Interviewer: The target is a protein tyrosine phosphatase, with this sequence: MVCLGNICRSPLAEGILASKLDPTKFEVDSAGTAGYHVGALPDKRSIAIAKQYGLDITYQRSRKFVKSDFQTFDYIFAMDQSNYDNILALAEMETDQAKIHMILNQITPNSNAEVPDPYYGGDQGFENVYRMLEEACSIFAEKIS

The starting minibinder is: SAVMMRIPSDRQGVEFLEREIRHAERLIAEAEAQGGSAEIRELLRLFKARRRYLRRALAIARRIYRRRQAQ

This is the structural model for those sequences.
């Protein structure tokens, strides 16, 4: 399998969302559904685009989503439909299922729009992903305010 | 891959959960008004499950918040 777990998109989403919330009050985390990169830093291109926008995501280490995450977290935002389906497969209770959202539905409700995988795009692909995630995270963070 | 967040059990978190419940109630009402395609029924099931979860989360958050105020 050449296509690996997402070290590109969700680390950006974590860094962006965390930057918009009081860190003494909110716990924000990210995880992959495949587990292929457990313990890895985010993709260096994600680190670079985050730094360009003033964020340091190098503290993050990739981890696999686990069932206990349904107990720890109230909102779970998937990057694309494949991520959503893989997380849904681990949900044993209907109320666990209710925590799972497509992240771009924050921008366009009920669209199930996907954050594209920027791995094969140039630097513009990472810029585009950053802007999508920035908008979605801003909308959600404003709701919490 | 996913990004995840826990809602704090303070005034901000309580008020957020209250707003999210009202939003879910609006979505439920809109879906009920549209009537019964299979797609609408599945959305309605999801929205009701979200309302149920949010109500439980709010009850817990209110209990914790009140306990902290009493200290």
């Amino acid at each position: 399998m050449v296509c690996l777990g997402n070290i590109c998109r969700s680390p950006l989403a974590e860094g962006i969302l965390a930057s918009k919330l009081d860190p003494t009050k909110f716990e924000v985390d990210s995880a992959g559904t495949a587990g292929y990169h457990v313990g890895a830093l985010p993709d260096k291109r994600s680190i670079a685009i985050a730094k360009q926008y003033g964020l340091d995501i190098t503290y993050q280490r990739s981890r696999k989503f686990v069932k206990s995450d349904f107990q720890t977290f109230d909102y779970i935002f998937a990057m694309d439909q494949s991520n959503y389906d893989n997380i849904l497969a681990l949900a044993e209770m209907e109320t666990d299922q209710a925590k799972i959202h497509m992240i771009l539905n924050q921008i366009t409700p009920n669209s199930n729009a996907e954050v594209p995988d920027p791995y094969y795009g140039g630097d513009q692909g990472f810029e585009n992903v950053y802007r999508m995630l920035e908008e979605a995270c801003s909308i959600f963070a404003e709701k919490i305010s | 891959s996913a990004v995840m967040m826990r809602i704090p059990s303070d005034r901000q978190g309580v008020e957020f959960l209250e707003r999210e419940i009202r939003h879910a109630e609006r979505l439920i009402a809109e879906a009920e008004a549209q009537g019964g395609s299979a797609e609408i029924r599945e959305l309605l099931r999801l929205f009701k499950a979200r309302r149920r979860y949010l109500r439980r989360a709010l009850a817990i958050a209110r209990r914790i918040y009140r306990r902290r105020q009493a200290q």

Designer: All structures and binding effects here are computed, and would need experiments to confirm them.

Interviewer: What does R50L do to the starting binder?

Designer: Predicted binding is much weaker. R50, in the binder's second helix, hydrogen-bonds to target H101 and the backbone of A98 and I100. Leucine cannot make those bonds, which may explain why the variant has no reliable pose. The start remains our reference.

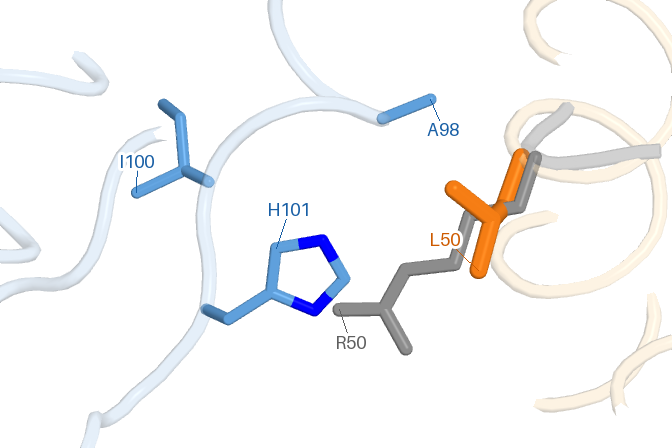
R50L overlaid on the reference pose, with the old side chain gray, the new one orange and target A98, I100 and H101 blue. In every panel, a dashed line is a polar contact in that particular model; some don't hold up in repeat predictions, and the text doesn't count them.

Interviewer: How about F16W+R50K+R56P?

Designer: Together they are predicted to be strongly deleterious, leaving no dependable pose. Tryptophan may crowd the first-helix F16 site by target Y75 and F140, lysine offers fewer hydrogen bonds than arginine, and proline may distort the second helix. Their effects cannot be separated.

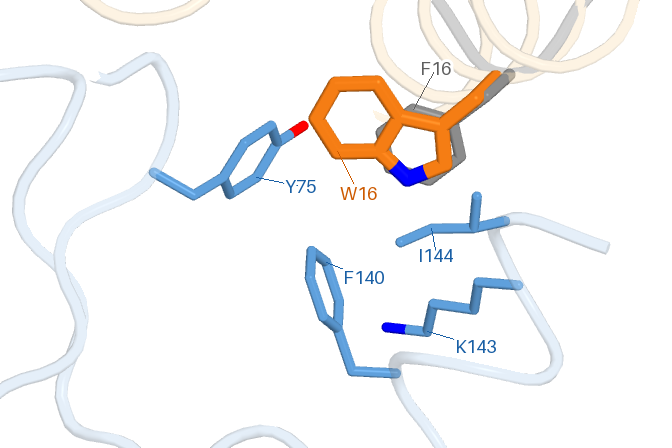
F16W overlaid on the reference pose, beside target Y75, F140, K143 and I144.

Interviewer: And S1P+P8T+F16L?

Designer: The modelled interaction gets weaker. Binder P1 keeps the backbone bond to target M79 but loses the one to N83, while T8 gains bonds to target K25. L16 touches target F26 in place of the patch around Y75 and F140. The losses plausibly outweigh the gains.

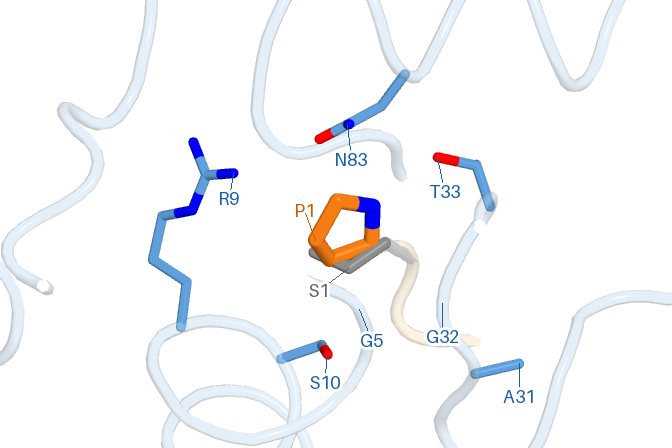
S1P among target G5, R9, G32 and N83.

Interviewer: What happens with R19L+Y53E?

Designer: The pair is predicted to destabilize the complex greatly, and its placement becomes uncertain. Binder R19 bonds to the target's C-terminal backbone, which a leucine side chain cannot do. Y53 bonds to target D74, where glutamate would bring like charges together. Either could be responsible.

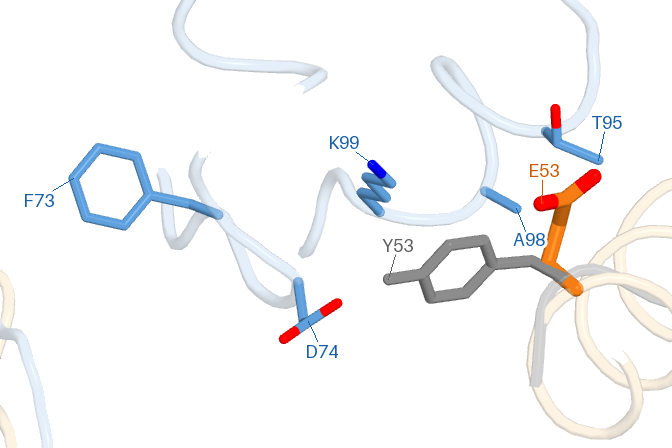
Y53E overlaid on the reference pose, near target D74, T95 and K99.

Interviewer: What about E20P?

Designer: Predicted binding is far weaker, with no trustworthy pose. E20 hydrogen-bonds to target Y75 from the first helix. Proline removes that group and lacks the backbone NH a helix needs, so it may also disturb the fold.

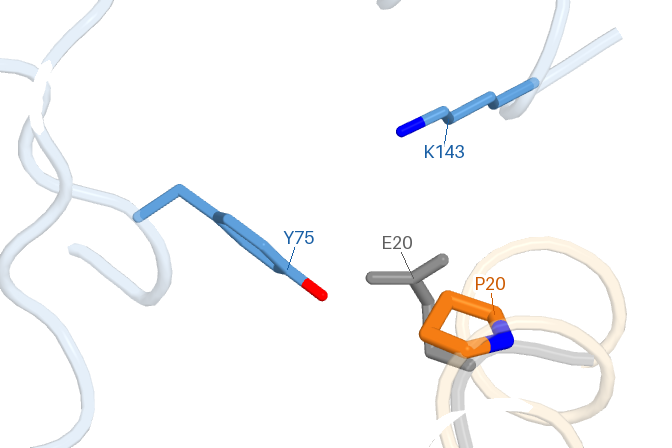
E20P overlaid on the reference pose, near target Y75 and K143.

Interviewer: And L54E?

Designer: It is predicted to be beneficial, and becomes the reference. Leucine in the second helix only grazes target Y75, whereas glutamate hydrogen-bonds to it. That pairing seems to outweigh the loss of binder E20's bond to the same tyrosine, R19's bond to target S145 and R45's salt bridge with target E94.

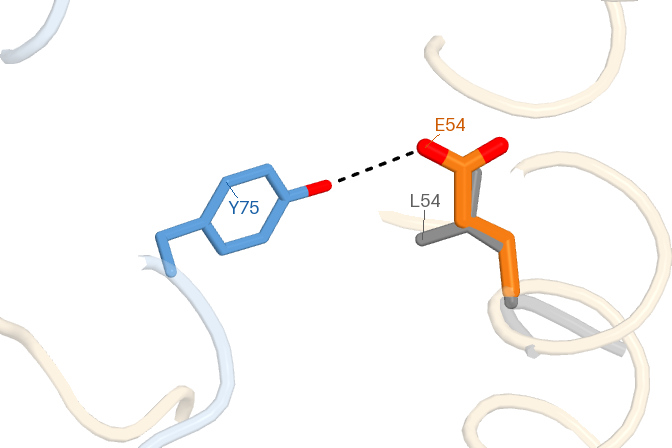
L54E beside target Y75.

Interviewer: From there, what does R6V+Y53Q+E54Q do?

Designer: The modelled interaction gets much weaker, and the binder cannot be placed reliably. Valine cannot reproduce R6's side-chain bond to the backbone of target T72. The glutamines remove the ring lying against target D74, T95 and K99, and the charge beside Y75. Any of these might matter.

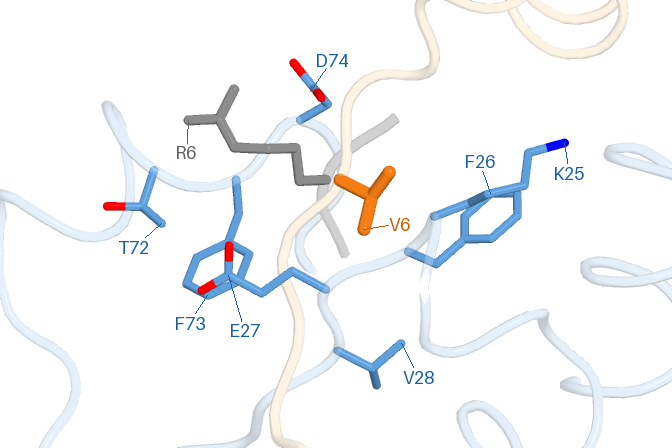
R6V overlaid on the reference pose, near target E27, T72 and F73.

Interviewer: How does M5V fare?

Designer: Predicted binding is stronger, so M5V joins L54E in the reference. In the binder's strand, methionine reaches target L21, F26, F140 and I144. Valine lies against target V28 and F140 and keeps the backbone bonds to D74 and Y75, while binder I7 gains contact with target I144. Valine's branched shape favors strands, which may help.

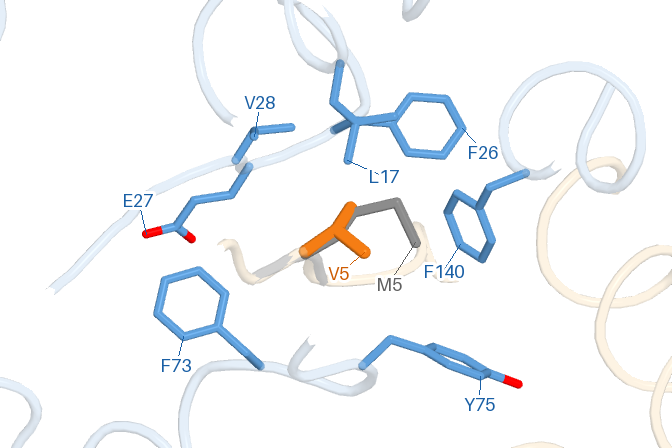
M5V among target F26, V28, Y75 and F140.

Interviewer: What about R50D?

Designer: It is predicted to be highly deleterious, with no credible pose. Aspartate is short and cannot donate arginine's hydrogen bond to the backbone of target I100. Together with R50L, this suggests that the site by target H101 favors a long hydrogen-bond donor.

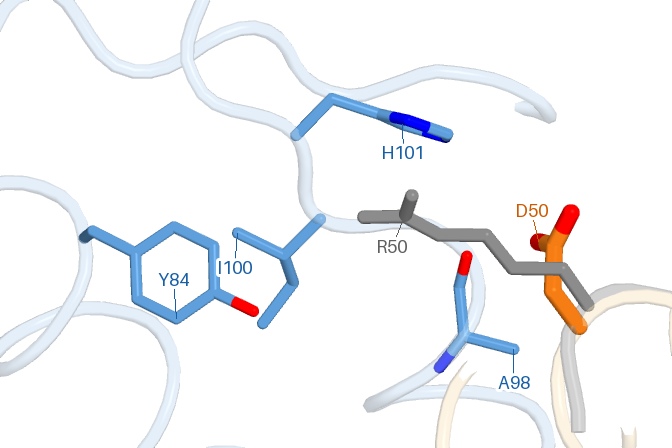
R50D overlaid on the reference pose, near target A98, I100 and H101.

Interviewer: And R6L?

Designer: Predicted binding is weaker. Leucine preserves the strand's backbone pairing with target E27, but loses the salt bridge to that residue and the hydrogen bond to target T72. Arginine's charged tip apparently adds something that backbone pairing alone cannot supply.

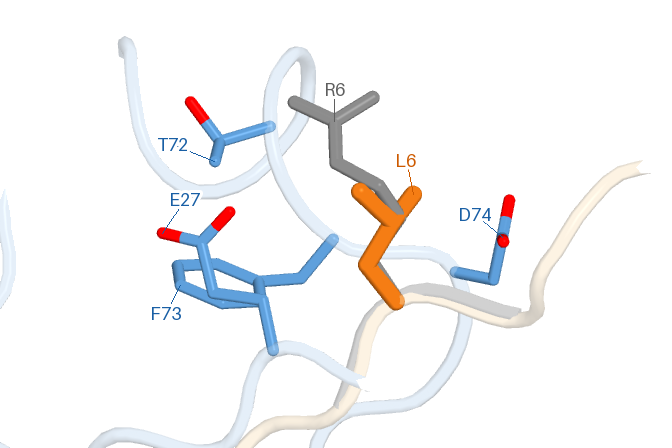
R6L beside target E27, T72 and F73.

Interviewer: What does S1F do?

Designer: It is predicted to destabilize the complex. The binder's N-terminus keeps its backbone bonds to target M79 and N83, and the ring adds packing against G5, G32 and N83. These contacts do not explain the decline.

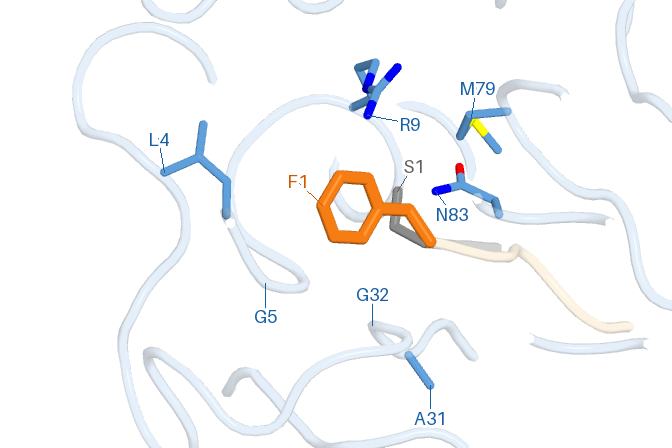
S1F among target G5, G32, M79 and N83.

Interviewer: How about Q12Y?

Designer: The modelled interaction gets weaker. From the first helix, Q12 links target K25 and the backbone of I144 through hydrogen bonds while resting on F26. Tyrosine touches only target S145, and binder R6 loses its hold on target T72. The slimmer amide probably fits this gap better.

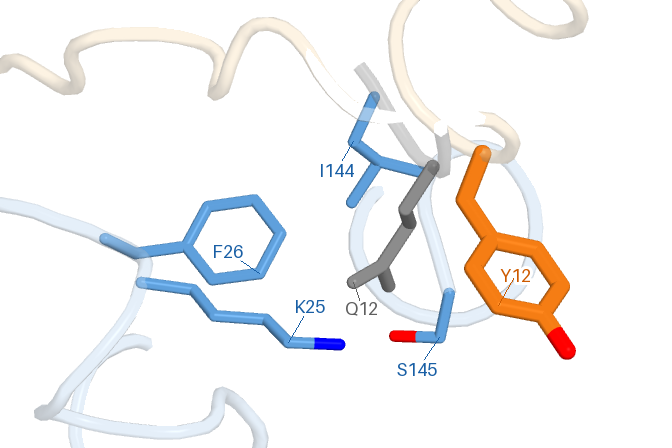
Q12Y near target K25, F26, I144 and S145.

Interviewer: And F16H?

Designer: Predicted binding is much weaker. Phenylalanine covers target Y75, F140, K143 and I144. Histidine keeps only the packing on I144 and hydrogen-bonds to Y75, while binder E54 loses its bond to that tyrosine. A smaller, polar ring seems poorly suited to this largely hydrophobic patch.

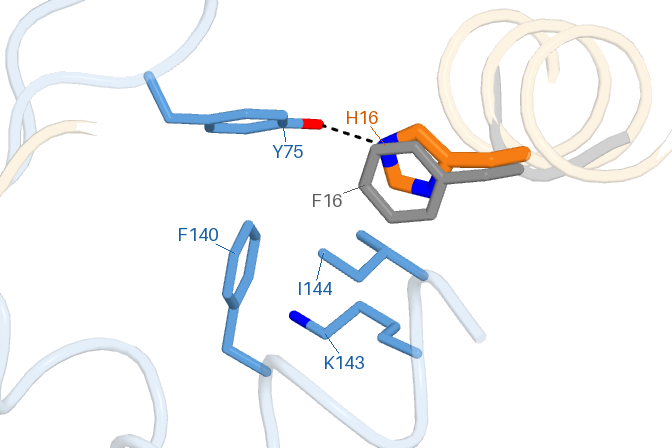
F16H beside target Y75, F140, K143 and I144.

Interviewer: What happens with V3G?

Designer: This replacement is predicted to destabilize the complex severely. Valine in the binder's strand nestles among target A13, E14, F77 and M79. Glycine keeps only the backbone bond to F77, probably leaving a cavity and a floppier strand. Binder S1 also loses its bond to target N83.

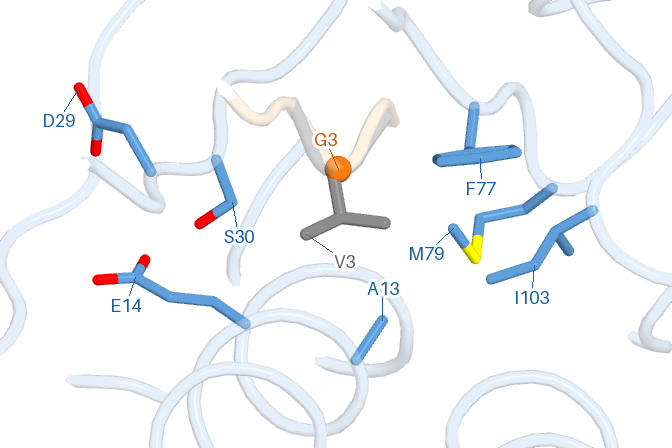
V3G among target A13, E14, F77 and M79.

Interviewer: What about L43Y+F47I?

Designer: The modelled interaction gets stronger, and both enter the reference. The original second-helix residues each just brush target N110. Y43 now rests against it, while I47 makes no lasting target contact. Tyrosine's longer reach may help, but neither replacement is tested alone.

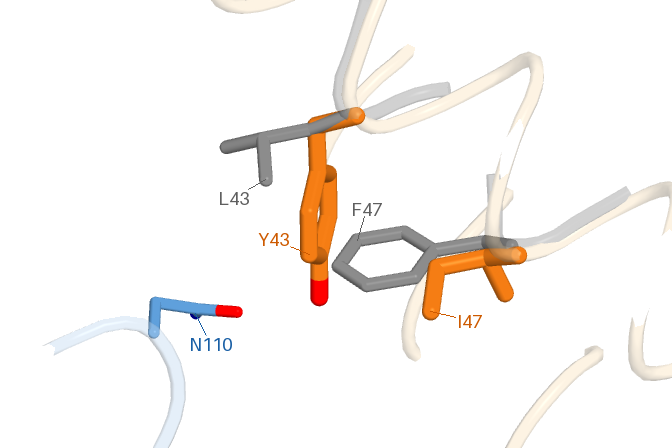
L43Y+F47I near target N110.

Interviewer: How does P8L fare?

Designer: It is predicted to be strongly deleterious. In the loop after the strand, leucine keeps the packing on target K25 and F26, adding contact with E27 and a backbone bond to K25. However, binder D10 loses its salt bridge to target K25, and V5 and I7 lose packing on target V28 and Y75, respectively. The local gain may come at its neighbors' expense.

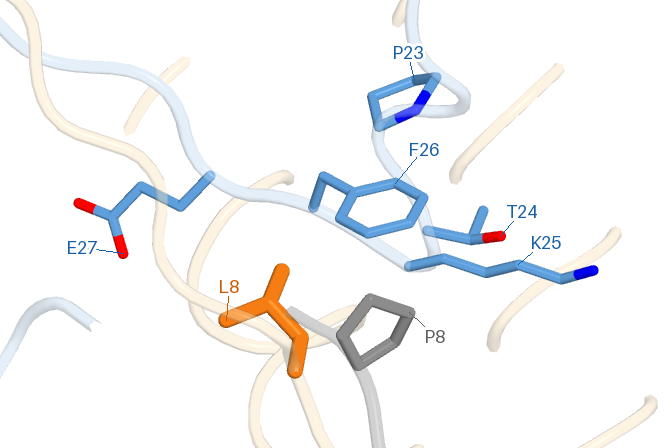
P8L beside target K25, F26 and E27.

Interviewer: And P8L+I47F+I64R?

Designer: Predicted binding is stronger, making this the reference. The pose shifts: the restored F47 meets target T58, and R64 hydrogen-bonds to target T24 despite the like charge of nearby K25, where I64 has no steady contact. Binder L8 makes the same contacts as with P8L alone. Since that variant fares badly, the benefit presumably depends on one or both helix replacements and the new pose.

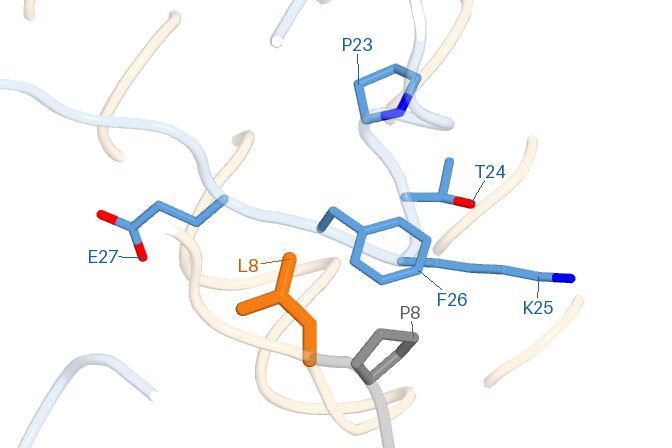
P8L in the combined variant, near target P23, T24, K25, F26 and E27.

Interviewer: Which design is best overall?

Designer: That one, carrying M5V+P8L+L43Y+L54E+I64R. Its predicted binding is far stronger than the start's, and its interface is modelled with confidence.

Its sequence is: SAVMVRILSDRQGVEFLEREIRHAERLIAEAEAQGGSAEIREYLRLFKARRRYERRALAIARRRYRRRQAQ

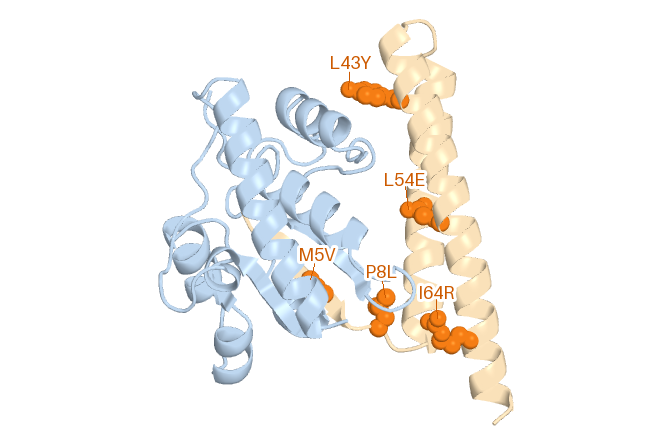
The final complex, with the target pale blue, the binder pale orange and side chains that differ from the start as orange spheres.

Interviewer: So what does this target want from a binder?

Designer: The predictions favor an N-terminal strand that pairs its backbone with target E27, D29 and A31 on one side and D74, Y75 and F77 on the other. They favor valine at binder positions 3 and 5 for hydrophobic packing, and arginine at 6 to reach target E27 and T72. Serine is preferred to phenylalanine at position 1.

The helices' preferences depend on the pose. In the earlier one, the predictions favor the binder's Q12 amide, a nonpolar ring at 16, a long hydrogen-bond donor at 50 and E54 as a partner for target Y75. In the shifted one, binder Y43 and F47 rest on target T58, R50 on target Y59, and R64 bonds to target T24, so the earlier preferences may not transfer.

The predictions argue against glycine at binder position 3, proline within the helices, leucine at 6, leucine or aspartate at 50, and P8L on its own.